A leucine stands between an aspartate and a glutamate on one helix of the target, a nonpolar foothold amid charged side chains. The target is a bacterial tRNA (guanosine(18)-2'-O)-methyltransferase, and the binder is a nanobody, numbered sequentially along its chain. All structures and outcomes here are computed predictions about the interface, not measurements.

Target sequence: MKKISIKNLEPLLTISRIKRIDKVLSKRSKGISVLLEDIYQGHNISAVLRTCDNLGIQNIYIVQNSNKINLSKGVSLGSEKWVTLNTKKSNETKKAFILRLKKEGYKIISTVPPYKKKSQTIEDFKIKKKMVIAFGNEEKGLSQEILGESDSFINIPMDGFNESYNISVSCAIIMNQIISQAKKQNKLTYLNKKEMNDLRLEWYIKSIRNSSKVIKNLMKKK

Starting nanobody: EVQLQESGGGLVQAGGSLRLSCAASGSISDNSLMGWYRQAPGKQREVVAVILEDGFSVYVDSVKGRFTISRDNAKNTVYLQMNSLKPEDTAVYYCNVKDLILNIRYEWGKGTLVTVSS

Folding the sequences together gives this model.
């Protein structure tokens, strides 16, 4: 049986695809991530994933009620889905999940309307190297379980009649500001070589699409 | 939904062999990528080998020729045969499953410790 290395996958890819993967990997970051609580509308999830992909945010955390697991129905399959989704375990409470992230060194930063809770604006917020920005349900916002475990709170100032943005717009405004400031302050942590190699392998396999069938046929011709 | 349990680690002398296994309970898709990863003390977790449902497998260069990944789809179990072990192979070994369509990585288990003495 012929063993395949990562290098042996490259002939099955275009040079353009390999270069694109290399460029994207070099700008992928860790340490600053997004958490979505109970976002059930698929177009909102898809928009957030696209925003994270374009901002170089690799890891997104998904927190749902324990009895409602519809993530597969709400996540669109497409090229913009090159980010990694990390879901809460069914036997884990939301509080326990947040505490585990804190134990890993993350600060939990919850988004709130400016009138509802004392919070910093996105312009005044001090960037941290390791933090998760939490966005809540379109109608109910973030649960008390997450708000109670938050290290700080952030808002978007609004000068109009409306009291909120659509959740995907809120994510884009906040995360664009945070990533921009993190780059300027040298607080954005990029993936290390091992993390990049793990993703390169995964993205090569995904890009080859039927790669297992092609390789299986090559192995039989021996 | 998917729970992973690694086993088969232990203490072995350089040049020796170990066979790791990982049973996945729960439902995994036909488009799953199963794999073995390792984390040495104070280091980052790194991929060792991955395998698709049809047996297509890929290895990192440092283990190619020494390690063999295999998969029993009926048992939802992935194996790692490790031969010609070296002290630098000492690590906690984890298995993991990723759904390549939904791009979901399932939660990591506790892993199994492999110690290779010189």
């Amino acid at each position: 049986m012929k063993k395949i290395s990562i290098k042996n996958l490259e002939p099955l890819l275009t040079i353009s695809r390999i270069k694109r993967i290399d460029k994207v990997l070099s700008k992928r970051s860790k340490g600053i991530s997004v958490l979505l609580e109970d976002i059930y509308q698929g177009h909102n999830i898809s928009a957030v994933l696209r925003t994270c992909d374009n901002l170089g945010i690799q890891n997104i955390y998904i927190v749902q009620n324990s009895n409602k697991i519809n993530l597969s129905k709400g996540v669109s399959l497409g090229s913009e889905k090159w980010v990694t989704l990390n879901t809460k375990k069914s036997n884990e409470t939301k509080k326990a999940f947040i505490l585990r992230l804190k134990k890993e060194g993350y600060k939990i930063i919850s988004t709130v309307p400016p009138y509802k809770k004392k919070s910093q604006t996105i312009e005044d917020f001090k960037i941290k190297k390791k933090m998760v920005i939490a966005f809540g349900n379109e109608e109910k916002g973030l649960s008390q379980e997450i708000l109670g475990e938050s290290d700080s709170f952030i808002n978007i100032p609004m000068d109009g009649f409306n009291e909120s943005y659509n959740i995907s717009v809120s994510c884009a405004i906040i995360m664009n500001q945070i990533i921009s400031q993190a780059k300027k302050q040298n607080k954005l942590t990029y993936l290390n070589k091992k993390e990049m190699n793990d993703l390169r392998l995964e993205w090569y396999i995904k890009s080859i699409r039927n790669s297992s069938k092609v390789i299986k046929n090559l192995m039989k011709k021996k | 939904e998917v729970q992973l349990q690694e086993s088969g680690g232990g203490l072995v002398q350089a040049g020796g062999s170990l066979r790791l296994s990982c049973a996945a309970s729960g439902s995994i898709s036909d488009n799953s990528l199963m794999g073995w990863y390792r984390q040495a003390p104070g280091k980052q977790r790194e991929v060792v080998a991955v395998i698709l449902e049809d047996g297509f497998s890929v290895y990192v260069d440092s283990v190619k020729g020494r390690f063999t990944i295999s998969r029993d789809n009926a048992k939802n179990t992935v194996y790692l045969q490790m031969n010609s072990l070296k002290p630098e192979d000492t690590a906690v070994y984890y298995c993991n499953v990723k759904d390549l369509i939904l791009n979901i990585r399932y939660e990591w288990g506790k892993g199994t410790l492999v110690t290779v003495s010189s």

That leucine is the target's Leu201, covered by the nanobody's Val47, Val50 and Val58. Nearby, CDR2 meets the target's N-terminal segment, while CDR3 pairs with the target strand at Leu85. The starting nanobody is the first working design.

The first trial changes Val50 to Arg in CDR2 and Glu107 to Trp in CDR3. The valine rests on target Leu201, and the glutamate lies against target Lys89 while forming a salt bridge with target Arg100. The variant is a far poorer predicted binder. It has no reliable pose. Placing a charge against a leucine and removing an acid from a basic patch could each be responsible.

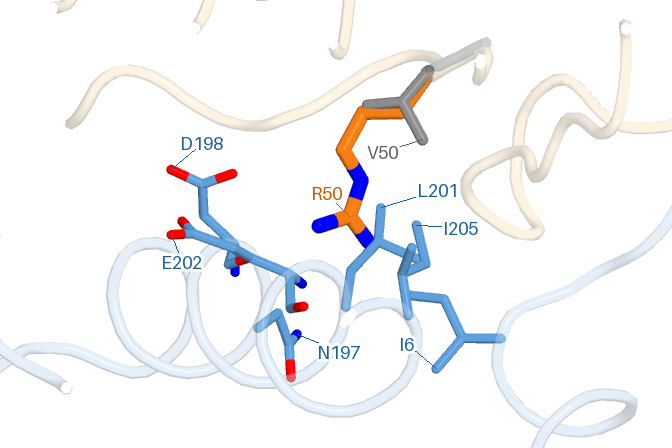
Val50 to Arg, overlaid on the earlier pose near target Leu201 and Glu202, with the old side chain gray, the new one orange and target residues blue. In every panel, a dashed line is a polar contact in that particular model; a bond that most other predictions lack is treated as absent in the text.

The next trial combines Leu100 to Arg with Glu107 to Lys, both in CDR3. The leucine's backbone hydrogen-bonds to target Lys206, and the glutamate pairs with target Arg100. Together they are predicted to diminish binding sharply. Again the nanobody cannot be placed with confidence. Both substitutions bring positive charge toward basic target residues, so repulsion is plausible at either site.

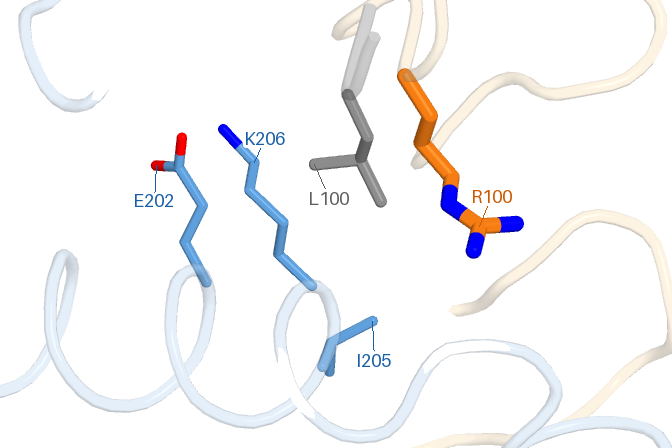
Leu100 to Arg, overlaid on the earlier pose beside target Glu202, Ile205 and Lys206.

Leu102 to Arg alters a CDR3 residue that only grazes target Val75 and Leu85. The substitution is predicted to be neutral. The arginine lies against target Ser72 and hydrogen-bonds to it, but the salt bridge from binder Glu107 to target Arg100 disappears, perhaps offsetting the gain.

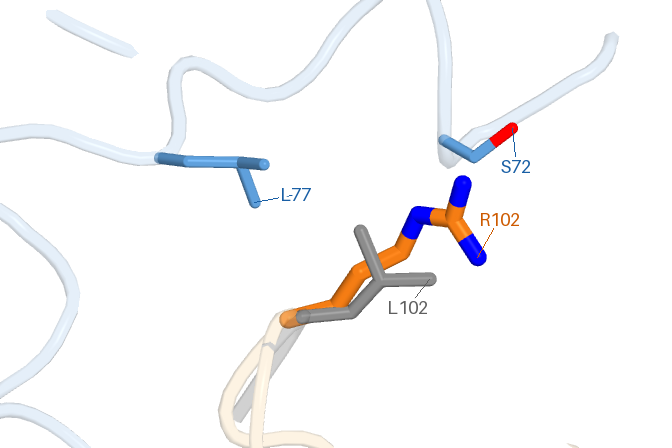
Leu102 to Arg, with target Ser72 and Leu77.

Phe56 to Ser and Tyr59 to Trp come together in CDR2. The phenylalanine touches target Leu9, while the tyrosine leans on target Lys3 and pairs its backbone with target Ile4. Predicted binding is essentially unchanged. The serine meets target Ile215 and Lys216 instead, and the tryptophan extends the backbone pairing to target Ile6. The loop appears to trade contacts without net profit.

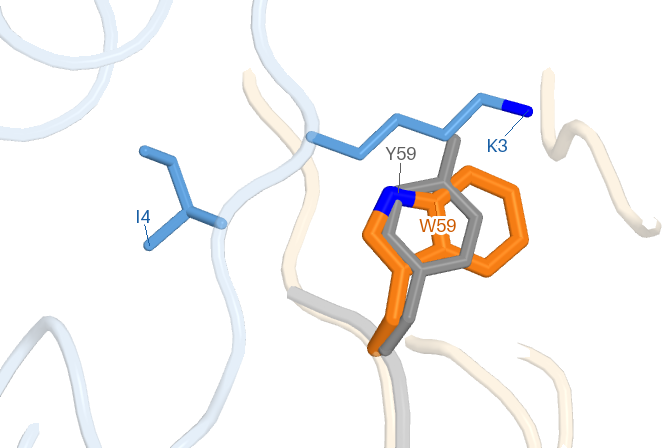
Tyr59 to Trp, with target Lys3 and Ile4.

Another trial joins Phe56 to Tyr with Asn103 to Gly. Phe56 sits on target Leu9. Asn103, in CDR3, hydrogen-bonds to target Lys206 and to the backbone of target Lys81, Val83 and Leu85. By the model, this variant is much less likely to bind. The tyrosine touches target Ile4 and Leu9, the glycine keeps only the backbone pairing with Leu85, and binder Val58 loses target Ser5. The cost could come from the added hydroxyl, the missing amide or their combination.

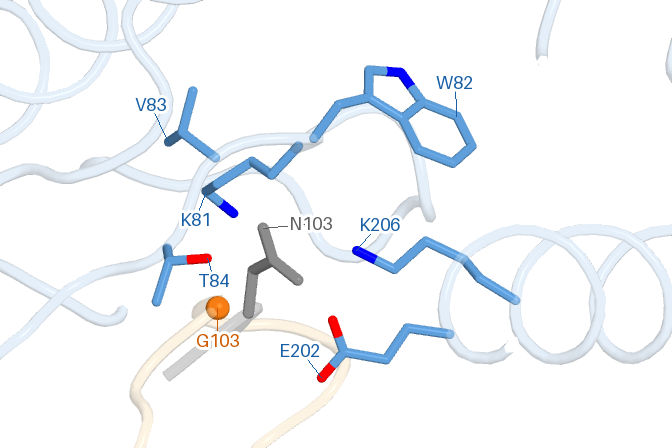
Asn103 to Gly, with target Lys81, Val83 and Lys206.

Tyr59 to Gly removes the ring that leans on target Lys3. The predicted effect is neutral. The backbone hydrogen bond to target Ile4 survives, and framework Gln44 gains a bond to target Asn192. Position 59 seems to work mainly through its main chain.

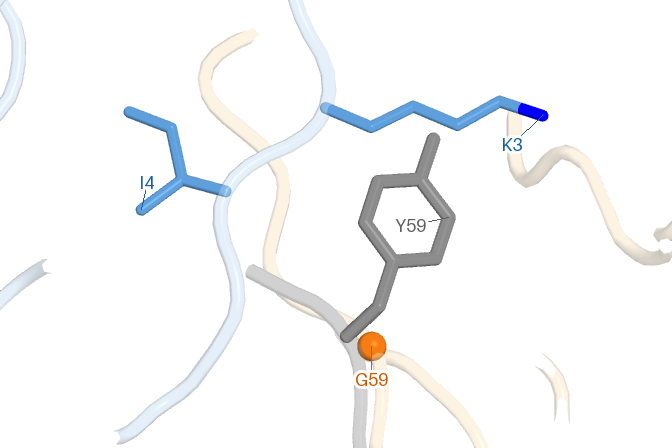
Tyr59 to Gly, with target Lys3 and Ile4.

Tyr59 to Trp, now alone, enlarges the same ring beside target Lys3. The variant is about as likely to bind, by the model. The indole-bearing residue contacts target Lys3, Ile4 and Ser5 and adds backbone pairing with Ile6, while binder Thr68 loses its hydrogen bond to Lys3. With glycine and tryptophan both tolerated, size apparently matters little here.

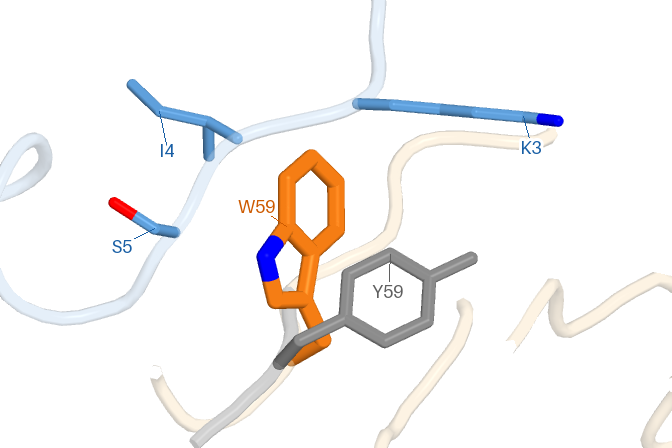
Tyr59 to Trp, with target Lys3, Ile4 and Ser5.

Val50 to Trp and Val58 to Phe replace two CDR2 residues that cover target Leu201, with Val58 also reaching target Ser5, Ile6 and Leu9. The pair is predicted to be strongly deleterious. No dependable pose emerges. The patch is largely nonpolar, but it probably lacks room for one or both rings.

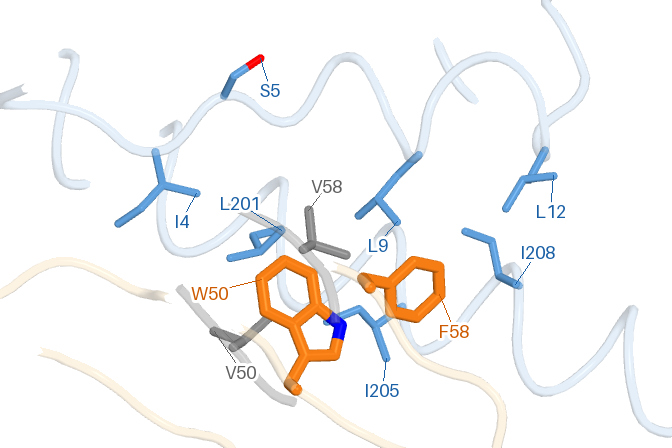
Val50 to Trp and Val58 to Phe, with target Leu9, Leu201 and Ile205.

Asp54 to Pro changes a CDR2 residue that has no persistent contact with the target. Predicted binding holds level. The proline makes no lasting contact either, although binder Phe56 moves from target Leu9 to Ile205, and the framework gains hydrogen bonds to target Asn192 and Asp198. The loop seems able to absorb the stiffer residue.

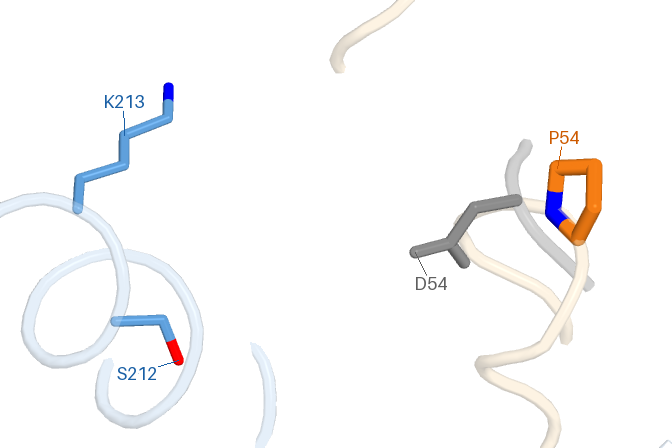
Asp54 to Pro, with target Ser212 and Lys213.

Glu107 to Asp shortens the CDR3 acid that lies against target Lys89 and pairs with target Arg100. The substitution is predicted to be beneficial and enters the working design. The aspartate forms its salt bridge with Lys89, and binder Gln44 bonds to target Asn192. A shorter, less flexible side chain may hold the same charge in a better place.

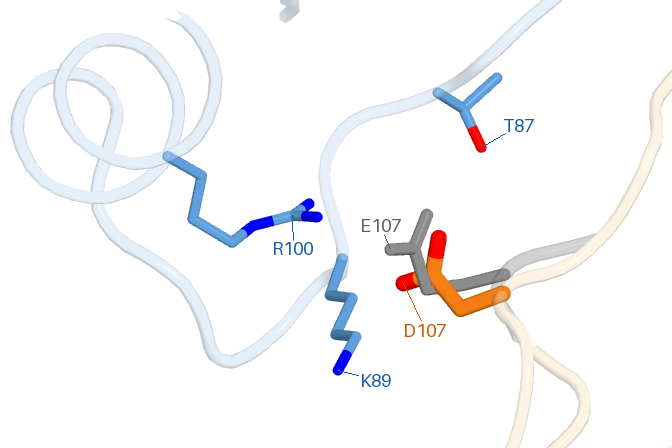
Glu107 to Asp, with target Thr87, Lys89 and Arg100.

Phe56 to Val takes away the CDR2 ring that contacts target Leu9. This variant is a better predicted binder and becomes the working design. The valine settles against target Ser212, Ile215 and Lys216, and binder Asp54 now hydrogen-bonds to Ser212 and Lys216. Some contacts lapse, including the salt bridge between binder Glu46 and target Lys194. Serine reached the same helix without a predicted gain, albeit alongside Trp59, so valine's compact nonpolar surface may be what suits it.

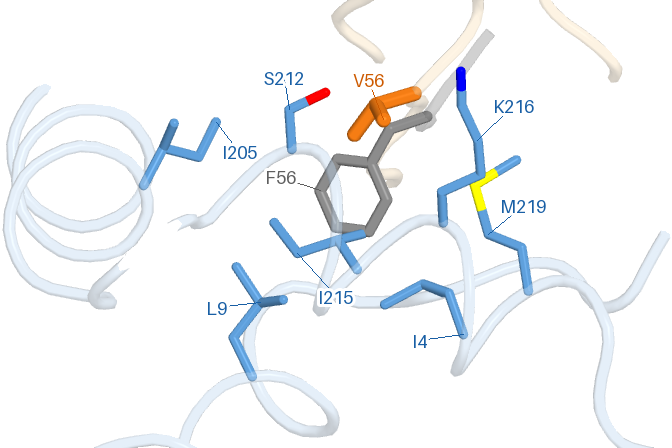
Phe56 to Val, with target Leu9, Ser212, Ile215 and Lys216.

Tyr59 to Phe is then paired with Ile104 to Tyr. In the working design, Tyr59 touches target Lys3 and pairs with the backbone of Ile4 and Ile6, while Ile104 in CDR3 rests on target Ile69, Leu85 and Thr87. The combination is predicted to diminish binding greatly. Phe59 preserves its predecessor's contacts, but Tyr104 retains only Leu85, and binder contacts with target Asn192, Asp198 and Lys216 loosen. Given the tolerance at 59, a poor fit at 104 is the likelier cause, though it is not tested alone.

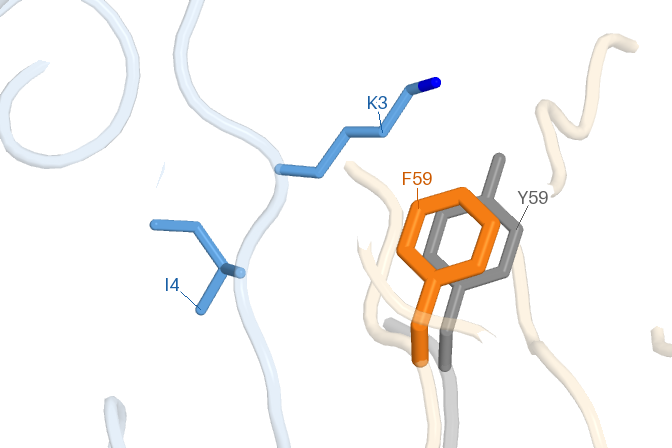
Tyr59 to Phe, with target Lys3 and Ile4.

Val58 to Gly also comes with Tyr59 to Phe. The valine spans target Ser5, Ile6, Leu9 and Leu201, next to the tyrosine's backbone pairing. The result is a much poorer predicted binder. Its placement on the target is uncertain. Glycine would leave a gap between the target's N-terminal segment and Leu201, a plausible cause that cannot be separated from the accompanying substitution.

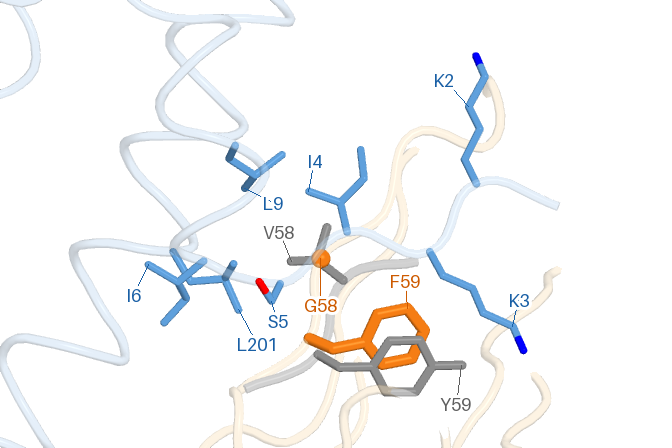
Val58 to Gly and Tyr59 to Phe, with target Lys3, Ile6, Leu9 and Leu201.

Ile101 to Arg and Asn103 to Gly both alter CDR3. Ile101 by now has no stable target contact, whereas Asn103 touches target Lys81 and hydrogen-bonds to target Lys206 and the backbone of Glu80, Val83 and Leu85. The pair is predicted to boost binding, and both are carried forward. The arginine finds no steady partner, and the glycine keeps only the Leu85 pairing. Elsewhere, binder Tyr37 bonds to target Asp198 and binder Leu33 regains target Ile205. Contacts at the substituted positions do not explain the gain, and neither substitution can claim it alone. Gly103 fared badly alongside Tyr56, so its setting may matter.

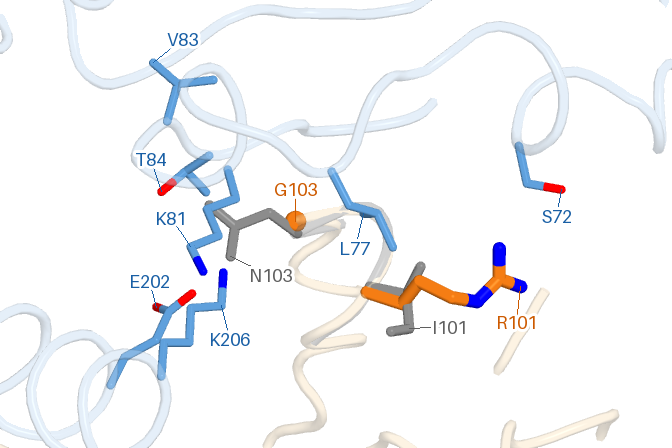
Ile101 to Arg and Asn103 to Gly, with target Leu77, Lys81, Val83 and Lys206.

Asp107 to Tyr replaces an acid that now forms salt bridges with both target Lys89 and Arg100, although it also lies near target Glu92. The substitution is predicted to be severely deleterious and is not kept. The model offers no trustworthy pose. Lost charge pairing is the likely reason, consistent with the variants carrying Trp or Lys here.

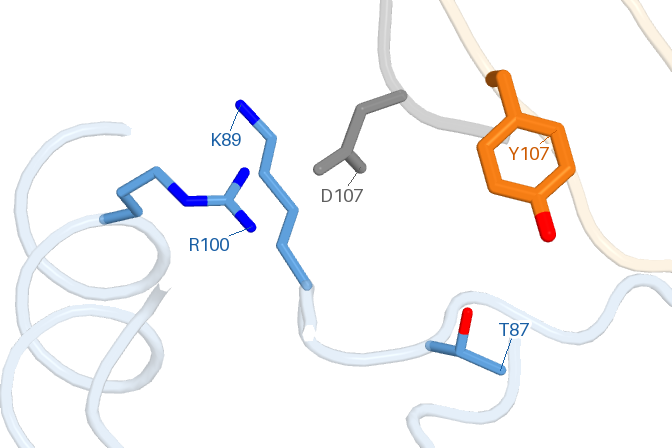
Asp107 to Tyr, overlaid on the earlier pose beside target Thr87, Lys89 and Arg100.

The best design overall carries Phe56 to Val, Ile101 to Arg, Asn103 to Gly and Glu107 to Asp. It is a far better predicted binder than the starting nanobody, and its interface is modelled with confidence.

Final nanobody: EVQLQESGGGLVQAGGSLRLSCAASGSISDNSLMGWYRQAPGKQREVVAVILEDGVSVYVDSVKGRFTISRDNAKNTVYLQMNSLKPEDTAVYYCNVKDLRLGIRYDWGKGTLVTVSS

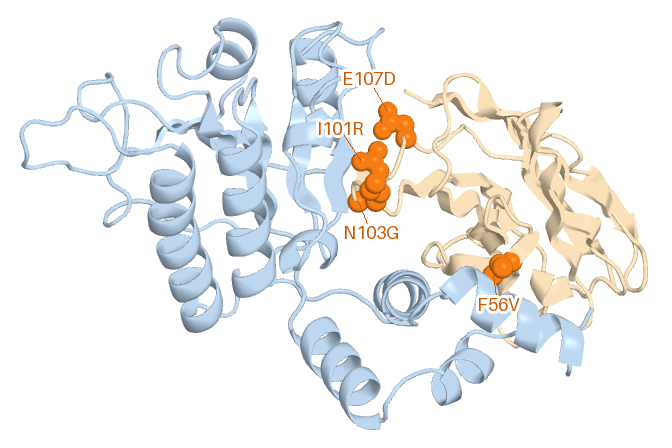
The whole final complex, with the target pale blue, the binder pale orange and side chains that differ from the start as orange spheres.

For this target, the predictions favor compact nonpolar side chains in CDR2: valines at binder positions 50 and 58 over target Leu201, and at 56 against target Ile215. They favor a short acid at binder position 107, facing target Lys89 and Arg100. The best design also sets binder Lys98 and Arg105 against the acidic patch of target Asp198 and Glu202, though neither is varied.

Backbone pairing holds the edges, from binder position 59 to target Ile4 and Ile6, and from binder positions 103 and 105 to target Leu85. Position 59 accepts very different side chains, and Gly103 is favored in company with Arg101 and Val56. The clearest thing to avoid is losing the acid at 107. Paired substitutions also argue against bulk or charge at 50, a ring or glycine at 58, and tyrosine in place of Ile104.